Client: My target is a PMEI domain-containing protein from Abeliophyllum distichum: MFDNVKADLIGDICSEAHNHVSCNQVLRSVPHSAKADLRDLGQIAIDKATAMAKTTLILVKALGKGQVSSICAEVFGDVIHNLNECPGLLRSSNRLSPNDLSAEASSAMYELVACDDKYEGNEPANVKQAIQTTYDTLSIILAIAARL

The starting design is an antibody Fv: VH: QVQLQQSDAELVKPGASVKISCKASGYSTKIKSWHWAKQKPEQGLEWIGYIRLKSGSTKYNEKFKGKATLTADKSSSTAYMQLNSLTSEDSAVYFCKREFIPHWGQGTTLTVSS VL: DIQMTQSPASLSVSVGETVTITCRASENIHYLLAWYQQKQGKSPQLLVYAASILADGVPSRFSGSGSGTQYSLKINSLQSEDFGSYYCQHVYSSPRTFGGGTRLEIK

How does it sit on the target?

Consultant: Every structure and binding effect here comes from a computational prediction, with nothing measured. Numbering is sequential along each chain; binder residues carry VH or VL, and all others are the target's.

The site is mostly helical. VH Lys32, VH Arg52 and VH Lys54 face an acidic patch of Glu74, Asp78 and Glu111, while VH Tyr50, VH Lys59 and VL Arg96 meet Asp117. VH Phe100, VL Leu32 and VL Val91 rest against Tyr110.

Client: Where does the VH K30R variant land relative to the start?

Consultant: Above it in the prediction, so it becomes the template, the best design so far and the base for further mutations. The lysine only grazes Ala103, Glu104 and Ser107. Arginine lies against all three and forms salt bridges with Asp100 and Glu104, probably helped by its longer reach. VH Lys32 does lose its bridge to Asp78.

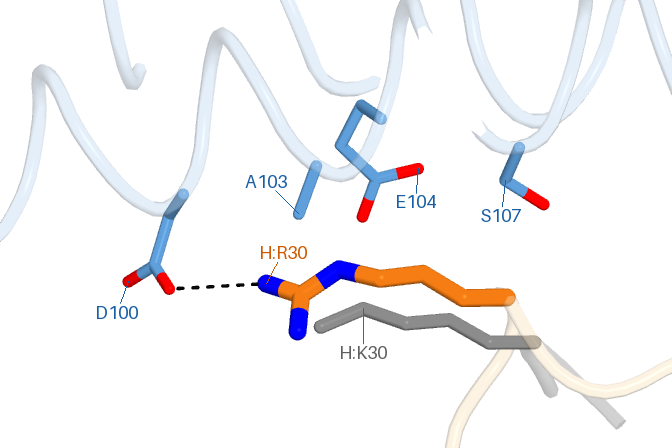
VH K30R near Asp100, Ala103, Glu104 and Ser107, with the old side chain gray, the new one orange and target residues blue. In every panel, a dashed line is a polar contact in that particular model; the discussion ignores those that don't recur across predictions.

Client: Does VH S55N improve or worsen binding?

Consultant: It is predicted to worsen it. Asparagine keeps serine's hydrogen bond to Glu74 and adds packing there, but other binder residues lose contacts with Ile71, Ala103 and Tyr110. The larger side chain may disturb the fit.

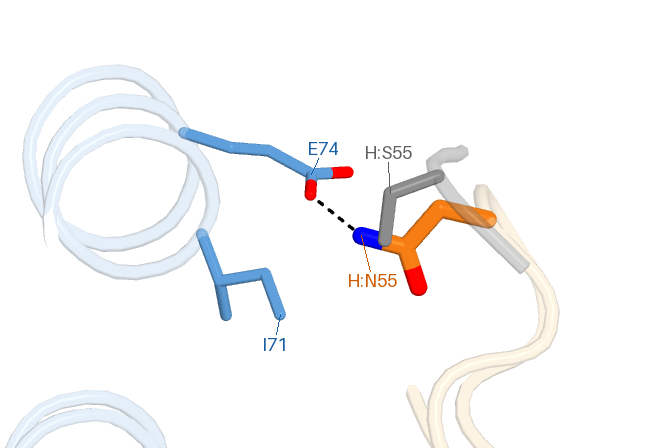
VH S55N beside Ile71 and Glu74.

Client: Is VH S55W + VL L33Y + VL Y49L likely to gain or lose affinity?

Consultant: A large loss is expected. In the template, VH Ser55 hydrogen-bonds to Glu74, VL Leu33 skims Tyr110, and VL Tyr49 leans on Ala103 and Ser106. The variant cannot be placed reliably, so there are no new contacts to explain the drop.

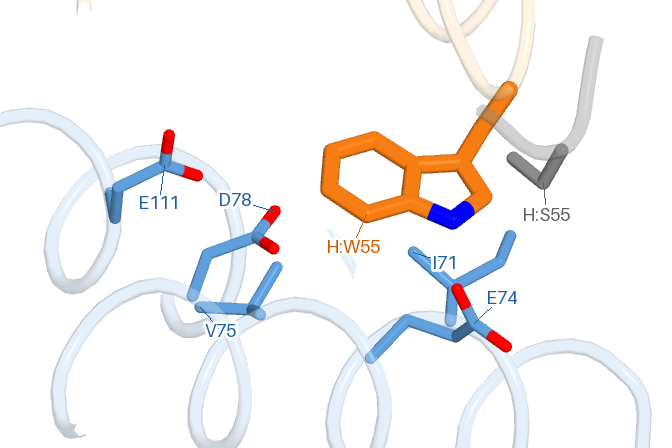
VH S55W with Ile71, Glu74, Val75, Asp78 and Glu111.

Client: Where does VH S57Y fall against the template?

Consultant: Below it, as modelled. Tyrosine still touches Ile71 and lies along Lys118, but the hydrogen bond moves to that lysine's backbone. VH Thr58 also loses its backbone bond to Lys118, suggesting that the ring upsets a useful polar arrangement.

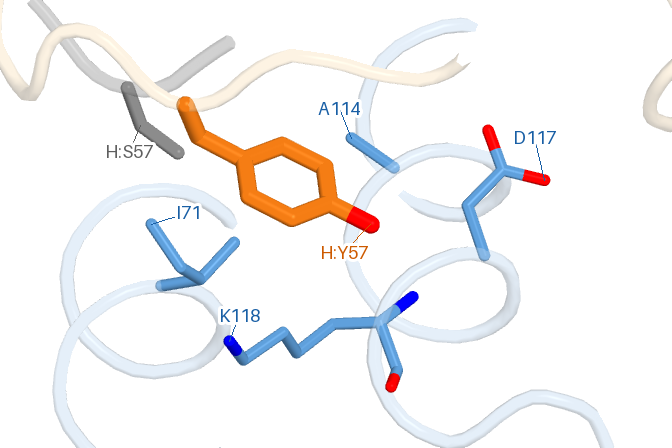
VH S57Y among Ile71, Ala114, Asp117 and Lys118.

Client: Does VH Y50I + VH E99G + VH F100N + VL V91Y help or hurt?

Consultant: It hurts predicted binding badly. VH position 50 gives up its hydrogen bond to Asp117, and the other three positions all stop packing against Tyr110. Uncovering that aromatic ring is a plausible cause, though no single mutation can be blamed.

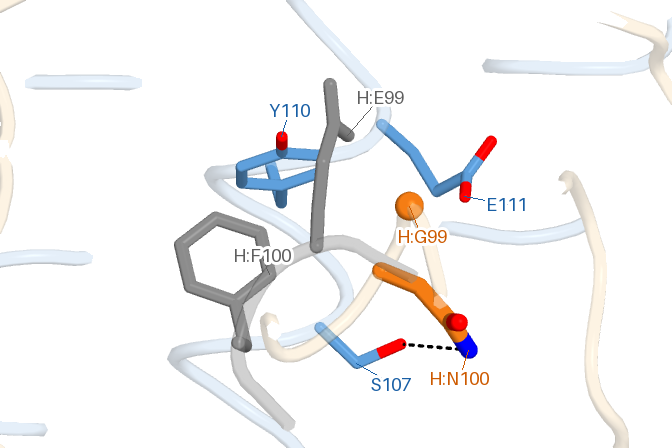
VH F100N + VH E99G near Ser107, Tyr110 and Glu111, with the old binder laid onto the new pose.

Client: Would you expect VH K32R + VH S57D + VL H30K to gain or lose affinity?

Consultant: I expect a gain, and this becomes the template. VH Arg32 forms a salt bridge with Asp78 and a hydrogen bond with Asn82, where the lysine only packs. VH Asp57 turns a hydrogen bond with Lys118 into a salt bridge, and VL Lys30 adds a hydrogen bond to Gln132. Together they seem to outweigh VH Arg30 losing its bridge to Asp100.

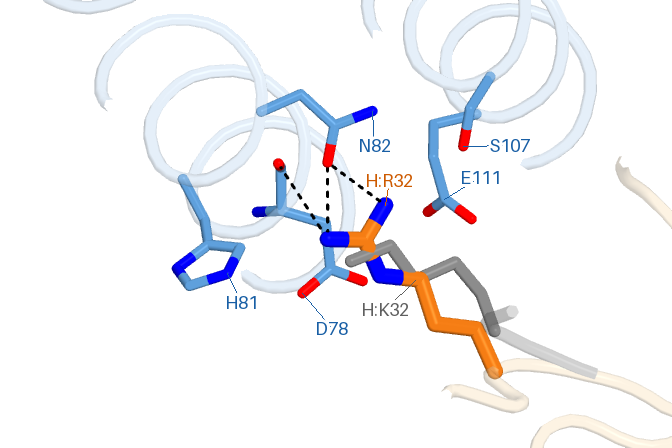
VH K32R with Asp78, His81, Asn82, Ser107 and Glu111.

Client: Where does VH F100L land?

Consultant: About on par in the prediction, so the template keeps phenylalanine. Its ring contacts Ala103, Ser106, Ser107 and Tyr110, whereas leucine retains only Ser107. The contacts don't explain why that costs so little.

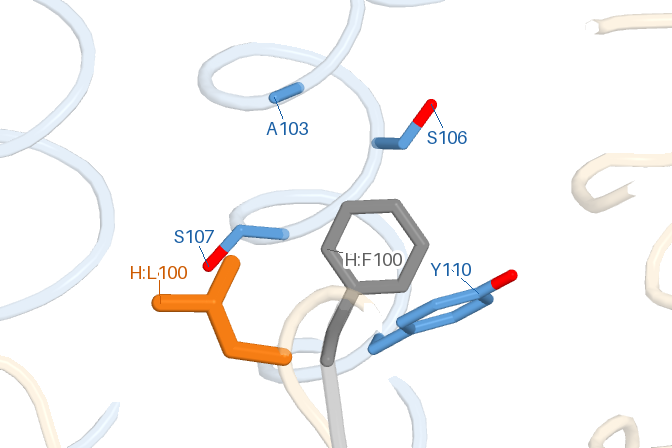
VH F100L beside Ala103, Ser106, Ser107 and Tyr110.

Client: Is binding better or worse with VH R32L + VH S55A + VL K30V + VL S94Y?

Consultant: Far worse, as computed. Leucine, alanine and valine side chains cannot hydrogen-bond, and the links from those positions to Asp78, Asn82, Glu74 and Gln132 disappear. VL Tyr94 replaces hydrogen bonds to Asp117 with packing. The pose shifts, and VH Arg52 loses its bridges to Glu74 and Asp78. This face appears to need polar partners.

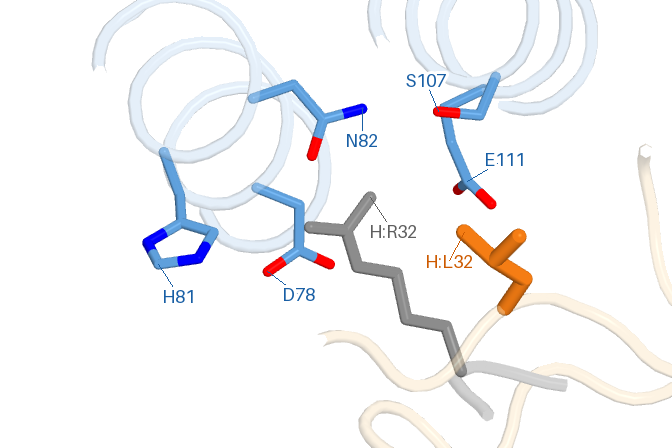
VH R32L near Asp78, His81, Asn82, Ser107 and Glu111.

Client: Is VL V91A likely to gain or lose affinity?

Consultant: Likely neither; predicted affinity holds, and the template stays. Alanine touches Tyr110 as valine does, so the extra methyl groups look dispensable. Elsewhere, some contacts form and others break.

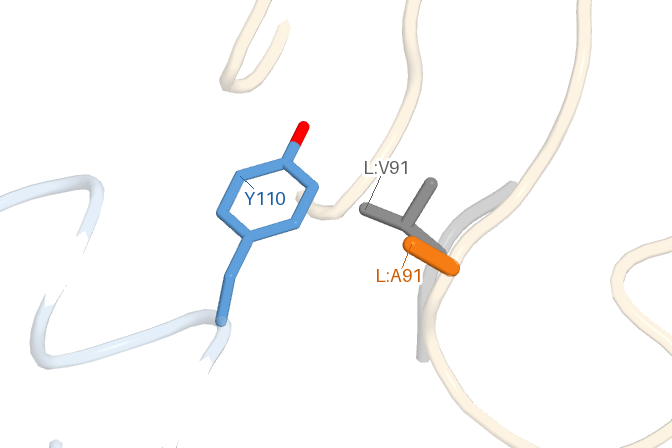
VL V91A next to Tyr110.

Client: How does VH F100L + VL L32Y + VL V91A + VL Y92R compare with the template?

Consultant: It is predicted to rank above it, and all four mutations carry forward. VL Tyr32 keeps leucine's contacts with Tyr110 and Tyr135, adds Met109 and Val113, and hydrogen-bonds to the Met109 backbone. VL Arg92 pairs with Asp116, where tyrosine merely brushes Val113. VH Leu100 and VL Ala91 both touch Tyr110. Since each of those two is neutral alone, the gain plausibly comes from VL L32Y, VL Y92R or the combination.

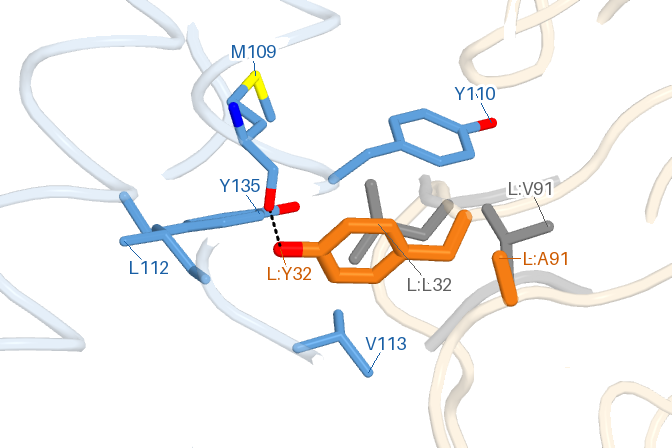
VL L32Y + VL V91A with Met109, Tyr110, Leu112, Val113 and Tyr135.

Client: Can you tell me whether VL Y32N improves or worsens binding?

Consultant: It worsens it in the model. Asparagine touches and hydrogen-bonds to Tyr135, but loses Met109, Tyr110 and Val113. This single mutation supports a role for the tyrosine, whose ring apparently spans a surface that a short amide cannot.

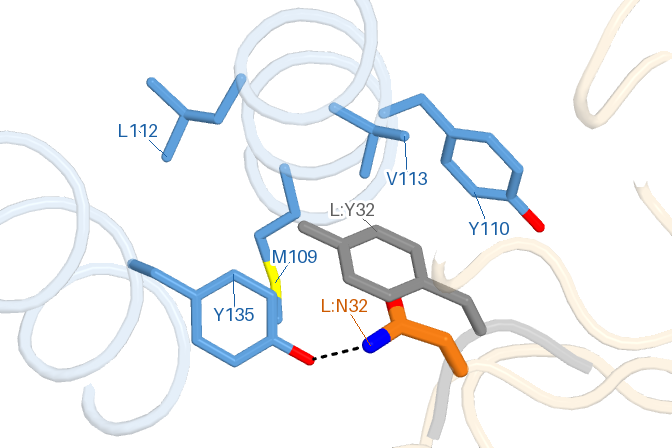
VL Y32N among Met109, Tyr110, Leu112, Val113 and Tyr135.

Client: Should affinity rise or fall with VL K30Q + VL Y31T + VL A91I?

Consultant: It is expected to fall. VL Gln30 keeps the bonds to Gln132 and Tyr135, VL Thr31 trades contact with His18 for a hydrogen bond to Tyr135, and VL Ile91 still meets Tyr110. Little is visibly lost, so the cause is unclear.

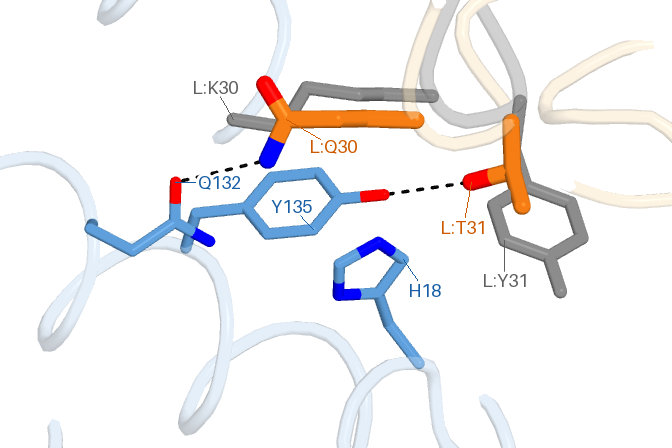
VL K30Q + VL Y31T beside His18, Gln132 and Tyr135.

Client: Where does VH Y50F + VH K54H + VL A91W land?

Consultant: Far below the template, by prediction. Without a hydroxyl, VH Phe50 loses the hydrogen bond to Asp117, and VH His54 drops the salt bridge to Asp78. VL Trp91 adds contact with Met109, but VH Glu99 leaves Tyr110 and sits near the similarly charged Glu111. Lost bonds and repulsion may both contribute.

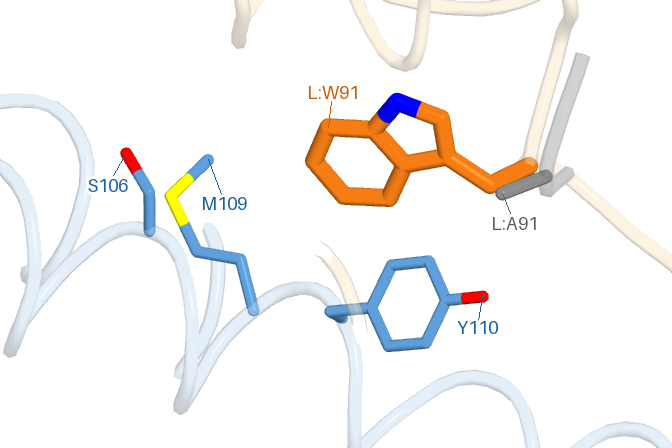
VL A91W near Ser106, Met109 and Tyr110.

Client: Does VH R30K + VH R52Y + VL Y49F + VL S94G strengthen or weaken binding?

Consultant: It weakens modelled binding greatly. VH Tyr52 rests on Ala114 instead of bridging Glu74, Asp78 and Glu111. VH Lys30 finds no lasting partner, where arginine reaches His81, Asn82 and Glu104. VL Gly94 keeps only the backbone bond to Asp117, while VL Phe49 still touches Ser106. The lost charge pairs are the likeliest explanation.

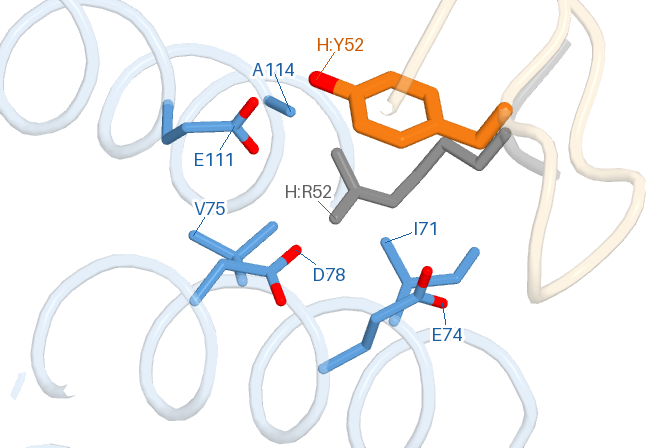
VH R52Y with Glu74, Asp78, Glu111 and Ala114.

Client: Is VH Y50F + VH R52F + VH S55T + VL S94M likely to gain or lose affinity?

Consultant: The prediction is a steep loss. No dependable pose emerges, so I can only reason from the template. The mutations remove the charge facing the acidic patch and two hydroxyls that bond to Asp117, and add bulk beside Glu74.

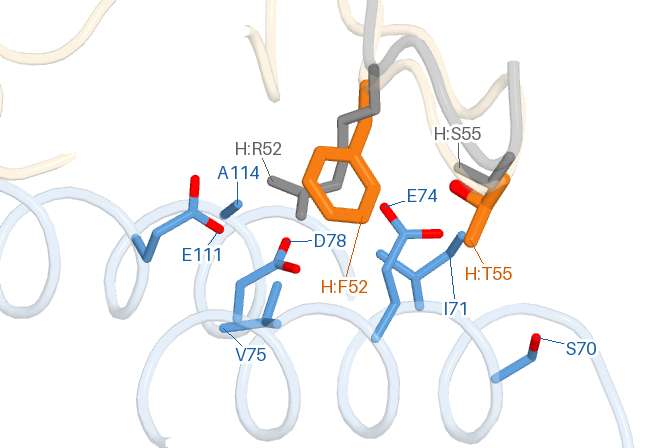
VH R52F + VH S55T near Glu74, Asp78 and Glu111, with the variant laid onto the earlier design's pose.

Client: Where does VH L100D + VL Y32G + VL S94F stand against the template?

Consultant: Below it, as computed. VH Asp100 hardly reaches Ser107 and VL Gly32 has no stable contact, so both positions release Tyr110. VL Phe94 lies against Val113, Ala114 and Asp117 but lacks serine's hydrogen bonds, and VH Tyr50 also loses its bond to Asp117. The new contacts apparently don't compensate.

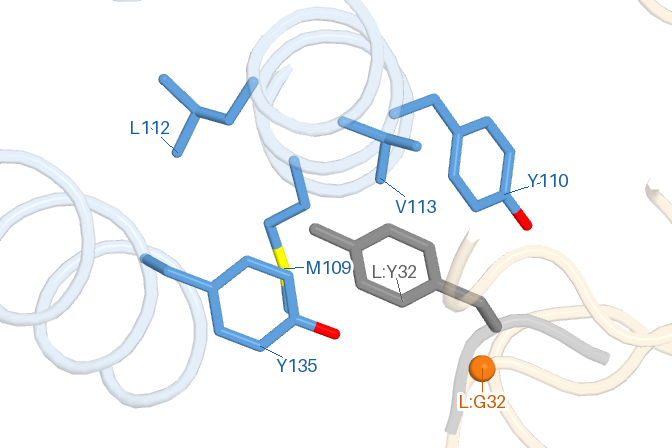
VL Y32G beside Met109, Tyr110, Leu112, Val113 and Tyr135.

Client: Which design is best overall?

Consultant: The one with VH K30R + VH K32R + VH S57D + VH F100L + VL H30K + VL L32Y + VL V91A + VL Y92R. It is predicted to be far better than the start, with a confidently modelled interface.

Its sequence is: VH: QVQLQQSDAELVKPGASVKISCKASGYSTRIRSWHWAKQKPEQGLEWIGYIRLKSGDTKYNEKFKGKATLTADKSSSTAYMQLNSLTSEDSAVYFCKRELIPHWGQGTTLTVSS VL: DIQMTQSPASLSVSVGETVTITCRASENIKYYLAWYQQKQGKSPQLLVYAASILADGVPSRFSGSGSGTQYSLKINSLQSEDFGSYYCQHARSSPRTFGGGTRLEIK

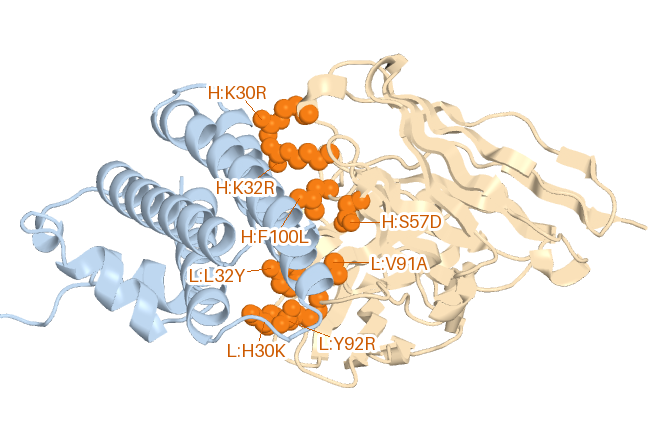
The whole final complex, with the target pale blue, the binder pale orange and side chains that differ from the start as orange spheres.

Client: What does this target want from a binder?

Consultant: The predictions favor matched charges around a well-covered Tyr110. That means arginines at VH 30, 32 and 52 and lysine at VH 54 for Glu74, Asp78, Glu104 and Glu111, arginines at VL 92 and 96 for Asp116 and Asp117, and aspartate at VH 57 for Lys118. They also favor hydroxyls: VH Ser55 for Glu74, and VH Tyr50 and VL Ser94 for Asp117. Around Tyr110, they prefer tyrosine at VL 32, leucine or phenylalanine at VH 100, and alanine or valine at VL 91.

They argue against enlarging VH Ser55, putting tyrosine at VH 57, shrinking VL Tyr32, or replacing the charged and hydrogen-bonding side chains with hydrophobic ones. Support is most direct for VH Arg30, VH Ser55 and VL Tyr32, where single mutations change the outcome; the rest leans largely on contacts and on mutations made together.